# Swapping side chains in a minibinder for a MoaD/ThiS family protein

The target is a MoaD/ThiS family protein from Planctomycetales. The surface covered by the binder centers on a group of phenylalanines presented by strands and a neighboring loop, with charged residues and a tryptophan around it. The binder is an 85-residue minibinder. All structures and changes in binding described here came from a computational model that judged predicted interfaces, and none was measured.

Target sequence: MRLSFAGITIVDSVNDPAMATTFQIPKILRQYCQGQWELRLEGATVRDLLVRLNQEHPGLYRCLCDETGAVRRHINLFVNDDFLFNRQGLDTRIEAGDVVSVFQAVSGG

Starting binder sequence: PRRLRLADYPSVDAFEREFRRDLPARMQRLRDFMMDADGPSAAELFARYPRDNVVRMMRILFRLQRAGEQPLPPDAGLVVPLDDQ

Predicted complex (target, then binder):
Amino acid sequence: MRLSFAGITIVDSVNDPAMATTFQIPKILRQYCQGQWELRLEGATVRDLLVRLNQEHPGLYRCLCDETGAVRRHINLFVNDDFLFNRQGLDTRIEAGDVVSVFQAVSGG
Amino acid sequence: PRRLRLADYPSVDAFEREFRRDLPARMQRLRDFMMDADGPSAAELFARYPRDNVVRMMRILFRLQRAGEQPLPPDAGLVVPLDDQ
Repeated sequence: MRLSFAGITIVDSVNDPAMATTFQIPKILRQYCQGQWELRLEGATVRDLLVRLNQEHPGLYRCLCDETGAVRRHINLFVNDDFLFNRQGLDTRIEAGDVVSVFQAVSGG
Repeated sequence: PRRLRLADYPSVDAFEREFRRDLPARMQRLRDFMMDADGPSAAELFARYPRDNVVRMMRILFRLQRAGEQPLPPDAGLVVPLDDQ
């Protein structure tokens, strides 16, 4: 929600729902974001979303990316049902209404 | 063409057992490689397997994981073709 005061619009790192994208968290990682299964994050690309994730949930970010900013070996990202490596990787553009999801292979098979 | 429908099974686990059993051998190897505890990066997958096979398998595994997790919406519409993979 944007807030305006006396005809002046103040925009200060706001999580505007109209500009935010849904970031879905797999069950095994929800412990790093207070049990939340979805987050609302802003960004024009997946990379931008990950920068915001690092600011708001650094523990979760470290599970997804290494210190160079590269996605870890077993982490695979999707925009809707599209595997990002089949698109522009982290530079894949996102729009309002898109859902970015994390697939983490779970050992056992 | 033969295909498996998630909606025809009593659980995601039951579907996954038949899915793993019924895949052609080359796709079973790909699935097993993806799910290995020390599993590959996407770059390693594409270096070793045809791109279309990697993309299809990754999407199937993603949708299966999502279908089995709460509170995410179930993916009851998942259909997996078993031919030509």

In the starting model, binder helix 4 laid M58, L61, F62 and Q65 against target F103, with M58 and F62 also reaching target F78. Helix 3 covered target F83 and F85. Binder E44, R66 and E69 formed salt bridges with target R73, D81 and R30, respectively.

Each trial made swaps in the running best binder, and these were kept only if the prediction improved.

## 1. D22E and R51F

Predicted affinity was higher with D22E and R51F. Position 22, in helix 1, had no lasting target contact as either residue. In helix 4, R51 had hydrogen-bonded to target N86 and the backbone of F85. The phenylalanine gave up those bonds to lie against F85, and binder V55 lost touch with N86. Aromatic contact may have compensated, but neither swap was tested alone. Both entered the running best.

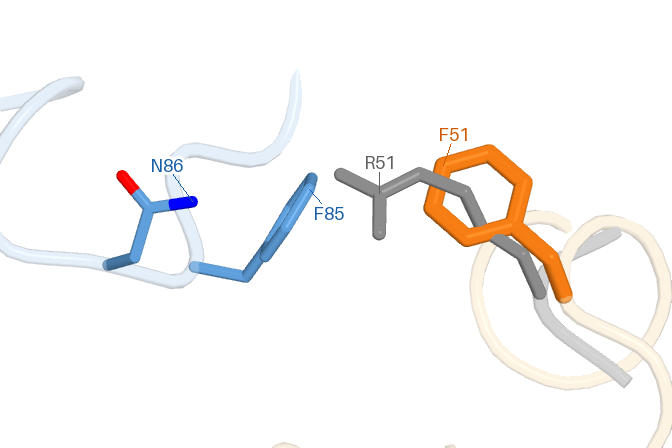
R51F beside target F85 and N86, with the old side chain in gray, the new one in orange and target residues in blue. The close-ups each come from a single predicted structure, whose polar contacts are dashed; the text follows the consensus of the predictions, so the two can differ.

## 2. F62V and E69N

The calculation strongly disfavored F62V with E69N and could not place the binder reliably. F62 had touched target F78, S101 and F103, while E69, in the loop after helix 4, had met P26, K27 and R30. Valine has less reach than phenylalanine, and asparagine cannot form a salt bridge, so either loss could have mattered.

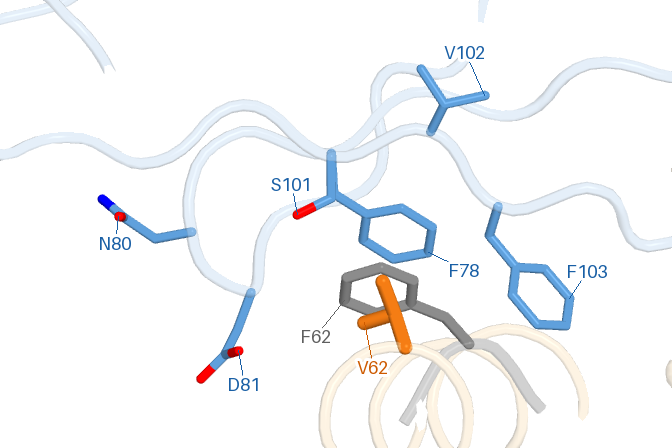
F62V near target F78, S101 and F103.

## 3. R59L and F62M

R59L and F62M together lowered predicted affinity. R59 had only grazed target F78 and D81, whereas leucine rested against both. Methionine kept the partners of F62. Elsewhere, binder M34 gained contact with target F103 as M35 and Q65 lost it, F46 and V55 reached target F83, and G39 lost its backbone bond to target H74. A flexible chain may fill this aromatic patch less well than a ring, and leucine offers an aspartate no polar partner.

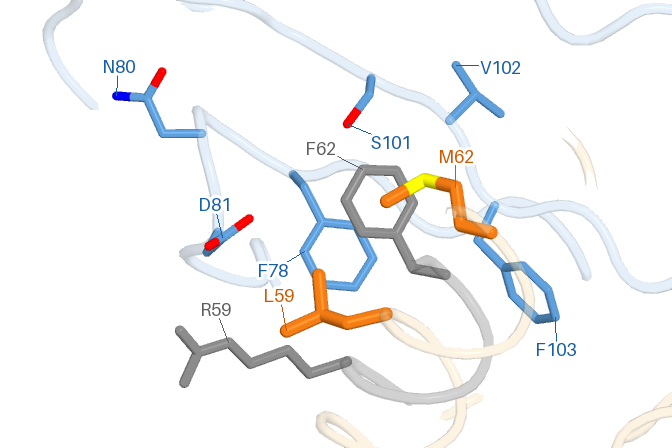
F62M and R59L near target F78, D81 and F103.

## 4. A37V and M58R

With A37V and M58R, predicted affinity was much lower. Loop residue 37 exchanged target S107 for H74 and A105. Arginine at 58 retained methionine's neighbors, target N76, F78, F83 and F103, but brought a charge into largely nonpolar surroundings, a plausible cost. Binder M35 traded its F103 contact for a backbone bond to S107, while G39 and F51 lost their links to target H74 and F85.

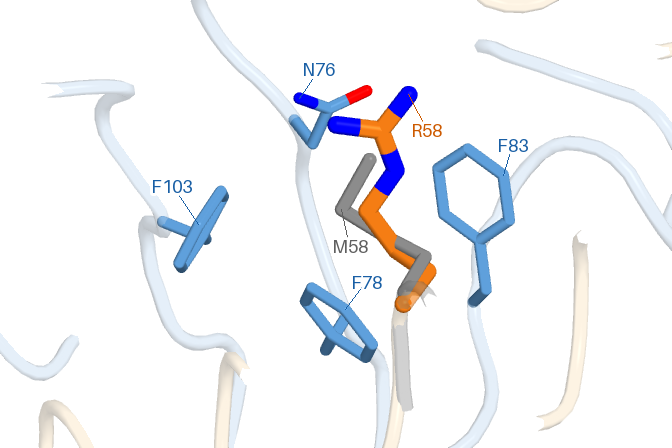
M58R among target N76, F78, F83 and F103.

## 5. R59H and E69A

Combining R59H with E69A was heavily disfavored by the calculation, which left the binding geometry uncertain. R59 had made only marginal contact, but E69 had paired with target R30 and hydrogen-bonded to the backbone of K27. An alanine side chain can do neither, making it the likelier cause.

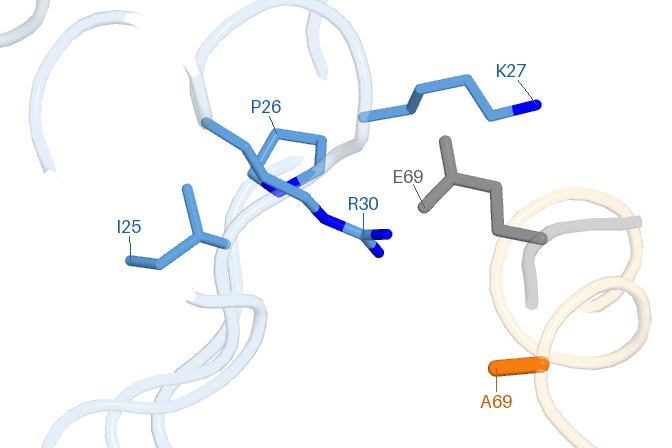
E69A overlaid on the earlier pose, near target P26, K27 and R30.

## 6. E44R and Q70R

Predicted affinity fell sharply for E44R and Q70R, and no dependable complex emerged. E44, in helix 3, had formed a salt bridge with target R73, so the reversal probably replaced attraction with repulsion. Loop residue Q70 had bonded to target R30 through its backbone, which makes the effect of its new side chain harder to infer.

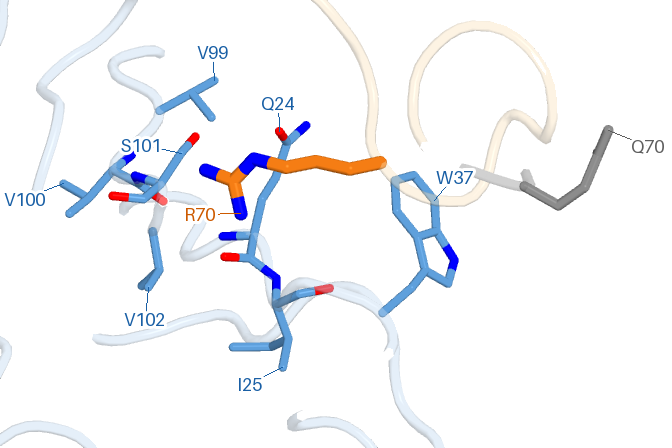
Q70R overlaid on the earlier pose, near target Q24, W37 and S101.

## 7. M34W and A37T

M34W plus A37T gave a far lower predicted affinity, without a trustworthy arrangement of the chains. M34, in helix 2, had brushed target F103 and A105, and A37 had touched S107. Both replacements were bulkier and may have crowded this edge.

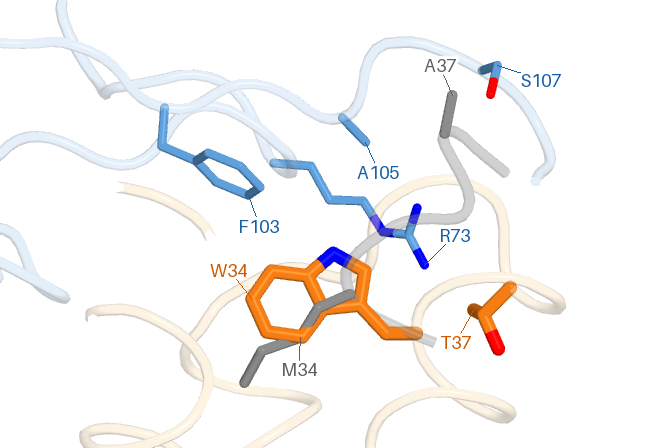
A37T and M34W overlaid on the earlier pose, near target F103, A105 and S107.

## 8. Q65W and P71V

The pair Q65W and P71V was strongly disfavored, and the calculation settled on no clear placement. Q65 had both rested on target F103 and hydrogen-bonded to the backbone of Q104, a double role that a rigid indole might not reproduce. P71 had touched target W37, and replacing proline may also have loosened the binder's loop.

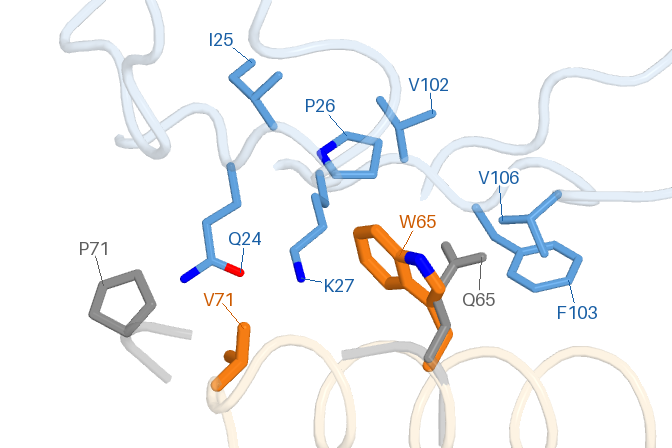
Q65W and P71V overlaid on the earlier pose, near target P26, F103 and V106.

## 9. M58Y and L61V

M58Y and L61V reduced predicted affinity greatly. Tyrosine kept target N76, F83 and F103 but lost F78, while valine still touched F103. The binder shifted, and its F51 left target F85. The ring may have fitted poorly where methionine could bend, although the shorter residue at 61 could also have been responsible.

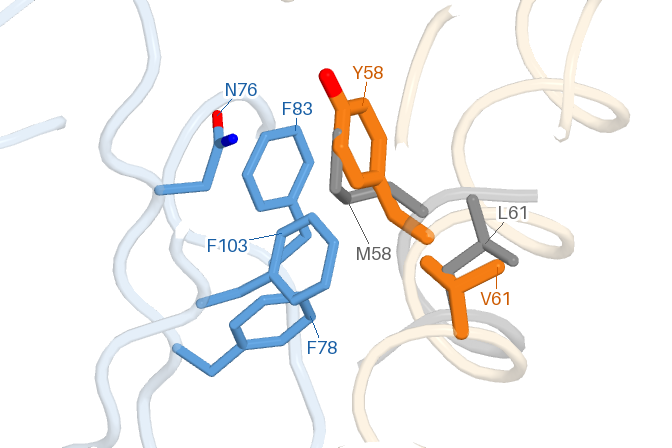
M58Y and L61V against target N76, F78, F83 and F103.

## 10. R59Q and E69D

Much lower predicted affinity followed R59Q and E69D. Glutamine gained a hydrogen bond to the backbone of target D81, and binder F46 reached F83. Aspartate, however, only touched target K27, losing the P26 contact, the K27 backbone bond and the R30 salt bridge. Binder Q70 and L72 also let go of target R30 and W37. Since the charge was preserved, glutamate's extra length appeared to matter.

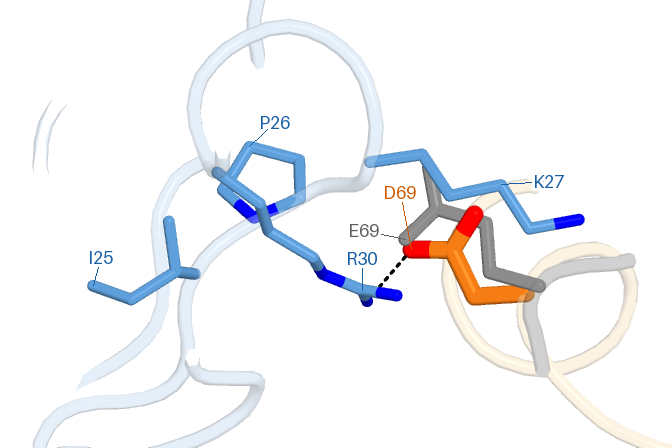
E69D beside target P26, K27 and R30.

## 11. P40G and S41K

The calculation weighed heavily against P40G with S41K and found no reliable docking. In the loop before helix 3, P40 had lightly touched target R73 and H74, and S41 had rested against R73. Glycine may have made the loop too mobile, and lysine would bring positive charge near the arginine.

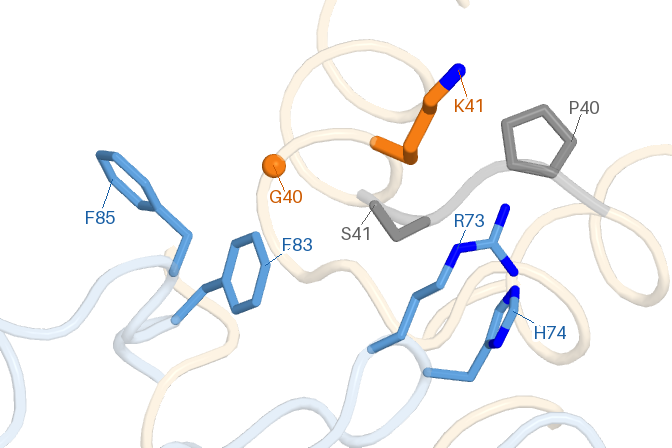
S41K and P40G overlaid on the earlier pose, near target R73 and H74.

## 12. E44I and Q65R

For E44I and Q65R, predicted affinity dropped steeply and the binder's position was unresolved. Isoleucine, like arginine before it, could not preserve the salt bridge to target R73. The longer, charged residue at 65 may also have disturbed glutamine's fit against target F103 and Q104.

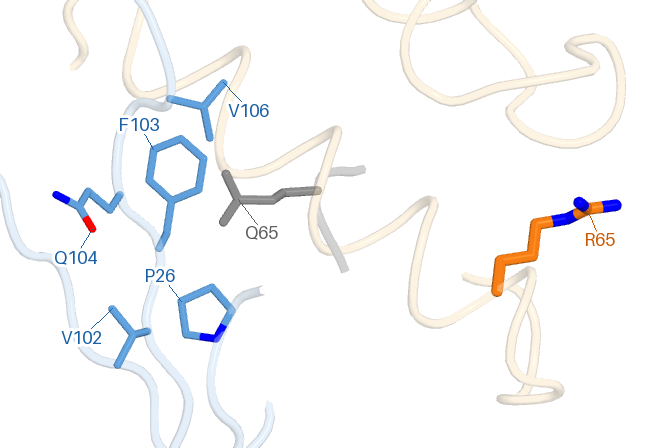
Q65R overlaid on the earlier pose, near target F103 and Q104.

## 13. R20Q and E69Y

R20Q with E69Y was strongly disfavored by the calculation, yielding no credible complex. R20, in helix 1, had no persistent target contact. Suspicion therefore fell on tyrosine, which lacked the charge that had paired E69 with target R30.

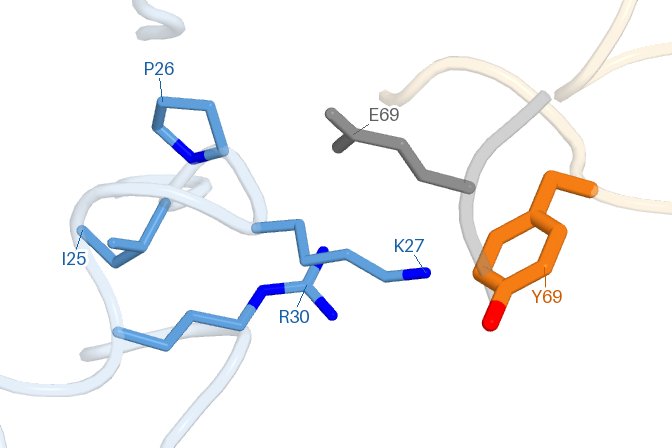
E69Y overlaid on the earlier pose, near target P26, K27 and R30.

## 14. P40D and L72A

Predicted affinity was far lower after P40D and L72A, with the binding mode in doubt. Aspartate might have complemented nearby target R73, but like glycine it removed proline's backbone constraint. Alanine shortened a loop side chain that had leaned on target W37.

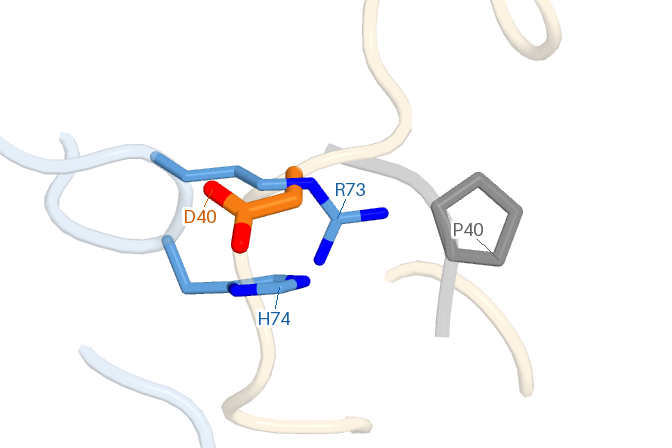
P40D overlaid on the earlier pose, near target R73 and H74.

## 15. A37L and S41D

A37L and S41D brought a large fall in predicted affinity and no secure placement. Leucine, like valine and threonine, enlarged the alanine next to target S107, again suggesting limited room. Aspartate replaced the serine beside target R73, but any charge attraction did not rescue the pair.

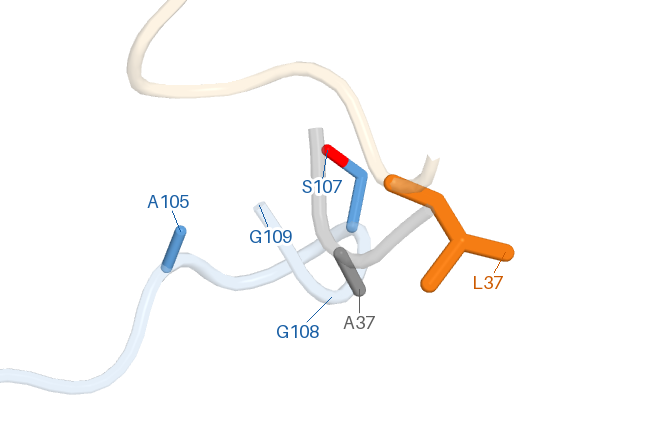
A37L near target A105, S107 and G108.

## 16. V55M and L61V

The calculation strongly disfavored V55M with L61V. V55 had lacked a stable contact, whereas methionine reached target F83. Residue 61 still touched target F103. However, binder F51 lost F85, M58 lost N76, and Q65 lost its bond to the Q104 backbone. Both trials containing L61V fared badly, hinting that leucine's reach helped seat helix 4.

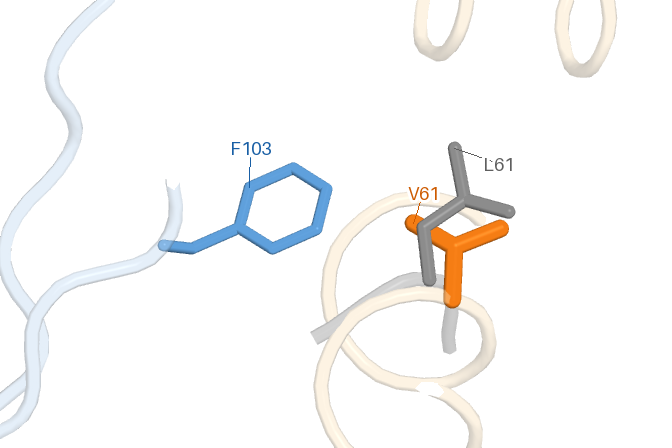
L61V beside target F103.

## 17. F62V and Q70E

With F62V and Q70E, predicted affinity was again much lower. Valine kept target F78 and F103 but lost S101. Glutamate replaced the backbone bond to target R30 with a salt bridge and touched W37. Binder A43, F46 and R59 gained contacts with target F85, F83 and D81, respectively, while G39, F51 and R66 lost theirs with H74, F85 and D81. The additions apparently did not offset these losses and the missing ring.

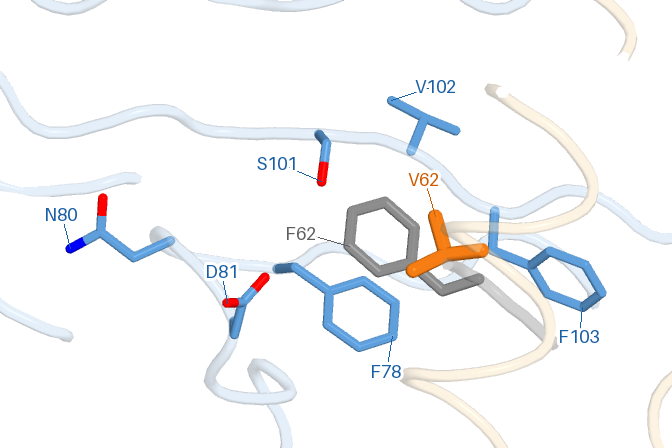
F62V near target F78, D81, S101 and F103.

## 18. F46I and F51R

F46I and F51R were favored by the calculation. Isoleucine kept helix 3 in contact with target F85. The restored arginine lay against F85 and again hydrogen-bonded to its backbone and to N86. Binder A42 and A43 gained contact with F85, and V55 with N86, although G39 lost its bond to target H74. The smaller residue at 46 may have let its neighbors settle around F85. Both swaps were kept.

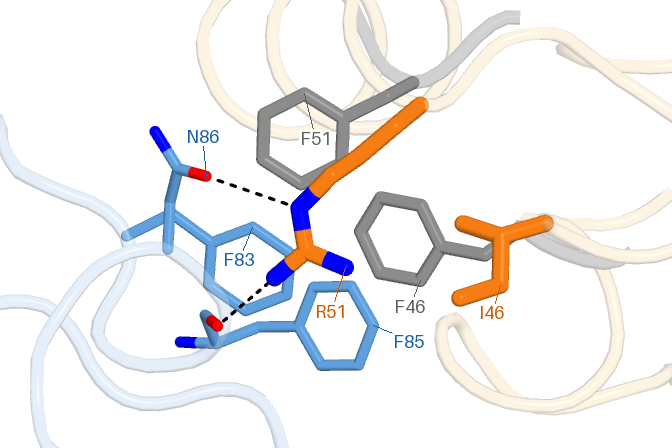
F51R and F46I beside target F83, F85 and N86.

## The resulting design

Trial 18 gave the best design overall, with a confidently modelled interface and a predicted affinity far above that of the start. Because R51 had been restored, only D22E and F46I distinguished the two. F46I lay at the interface, but its contribution was never isolated, and contacts did not explain any effect of D22E.

Final binder sequence: PRRLRLADYPSVDAFEREFRRELPARMQRLRDFMMDADGPSAAELIARYPRDNVVRMMRILFRLQRAGEQPLPPDAGLVVPLDDQ

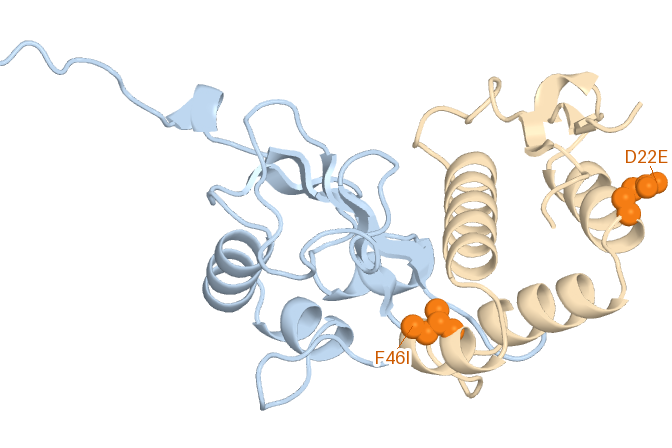
The final complex, with the target in pale blue, the binder in pale orange and side chains that differ from the start as orange spheres.

## What the predictions favor for this target

All swaps came in pairs, so preferences at single positions remain inferences. The predictions favored nonpolar cover for target F78, F83 and F103: flexible methionine at binder position 58, leucine at 61 and an aromatic ring at 62. Beside these, Q65 combined contact with F103 and a bond to the Q104 backbone. Around target F85 and N86, the best model used isoleucine at 46 and hydrogen-bonding arginine at 51, though phenylalanine at 51 was also accommodated.

At the rim, the favored designs matched charges, with binder E44 facing target R73, R59 and R66 near target D81, and a full-length glutamate at 69 reaching target K27 and R30. They also kept A37 small, retained P40 and S41, and set P71 and L72 against target W37.

The predictions argued against charge or a bulky ring at 58, valine at 61 or 62, larger residues at 37, and replacement of E44, Q65 or E69. New contacts at the edges generally did not make up for disturbing these positions.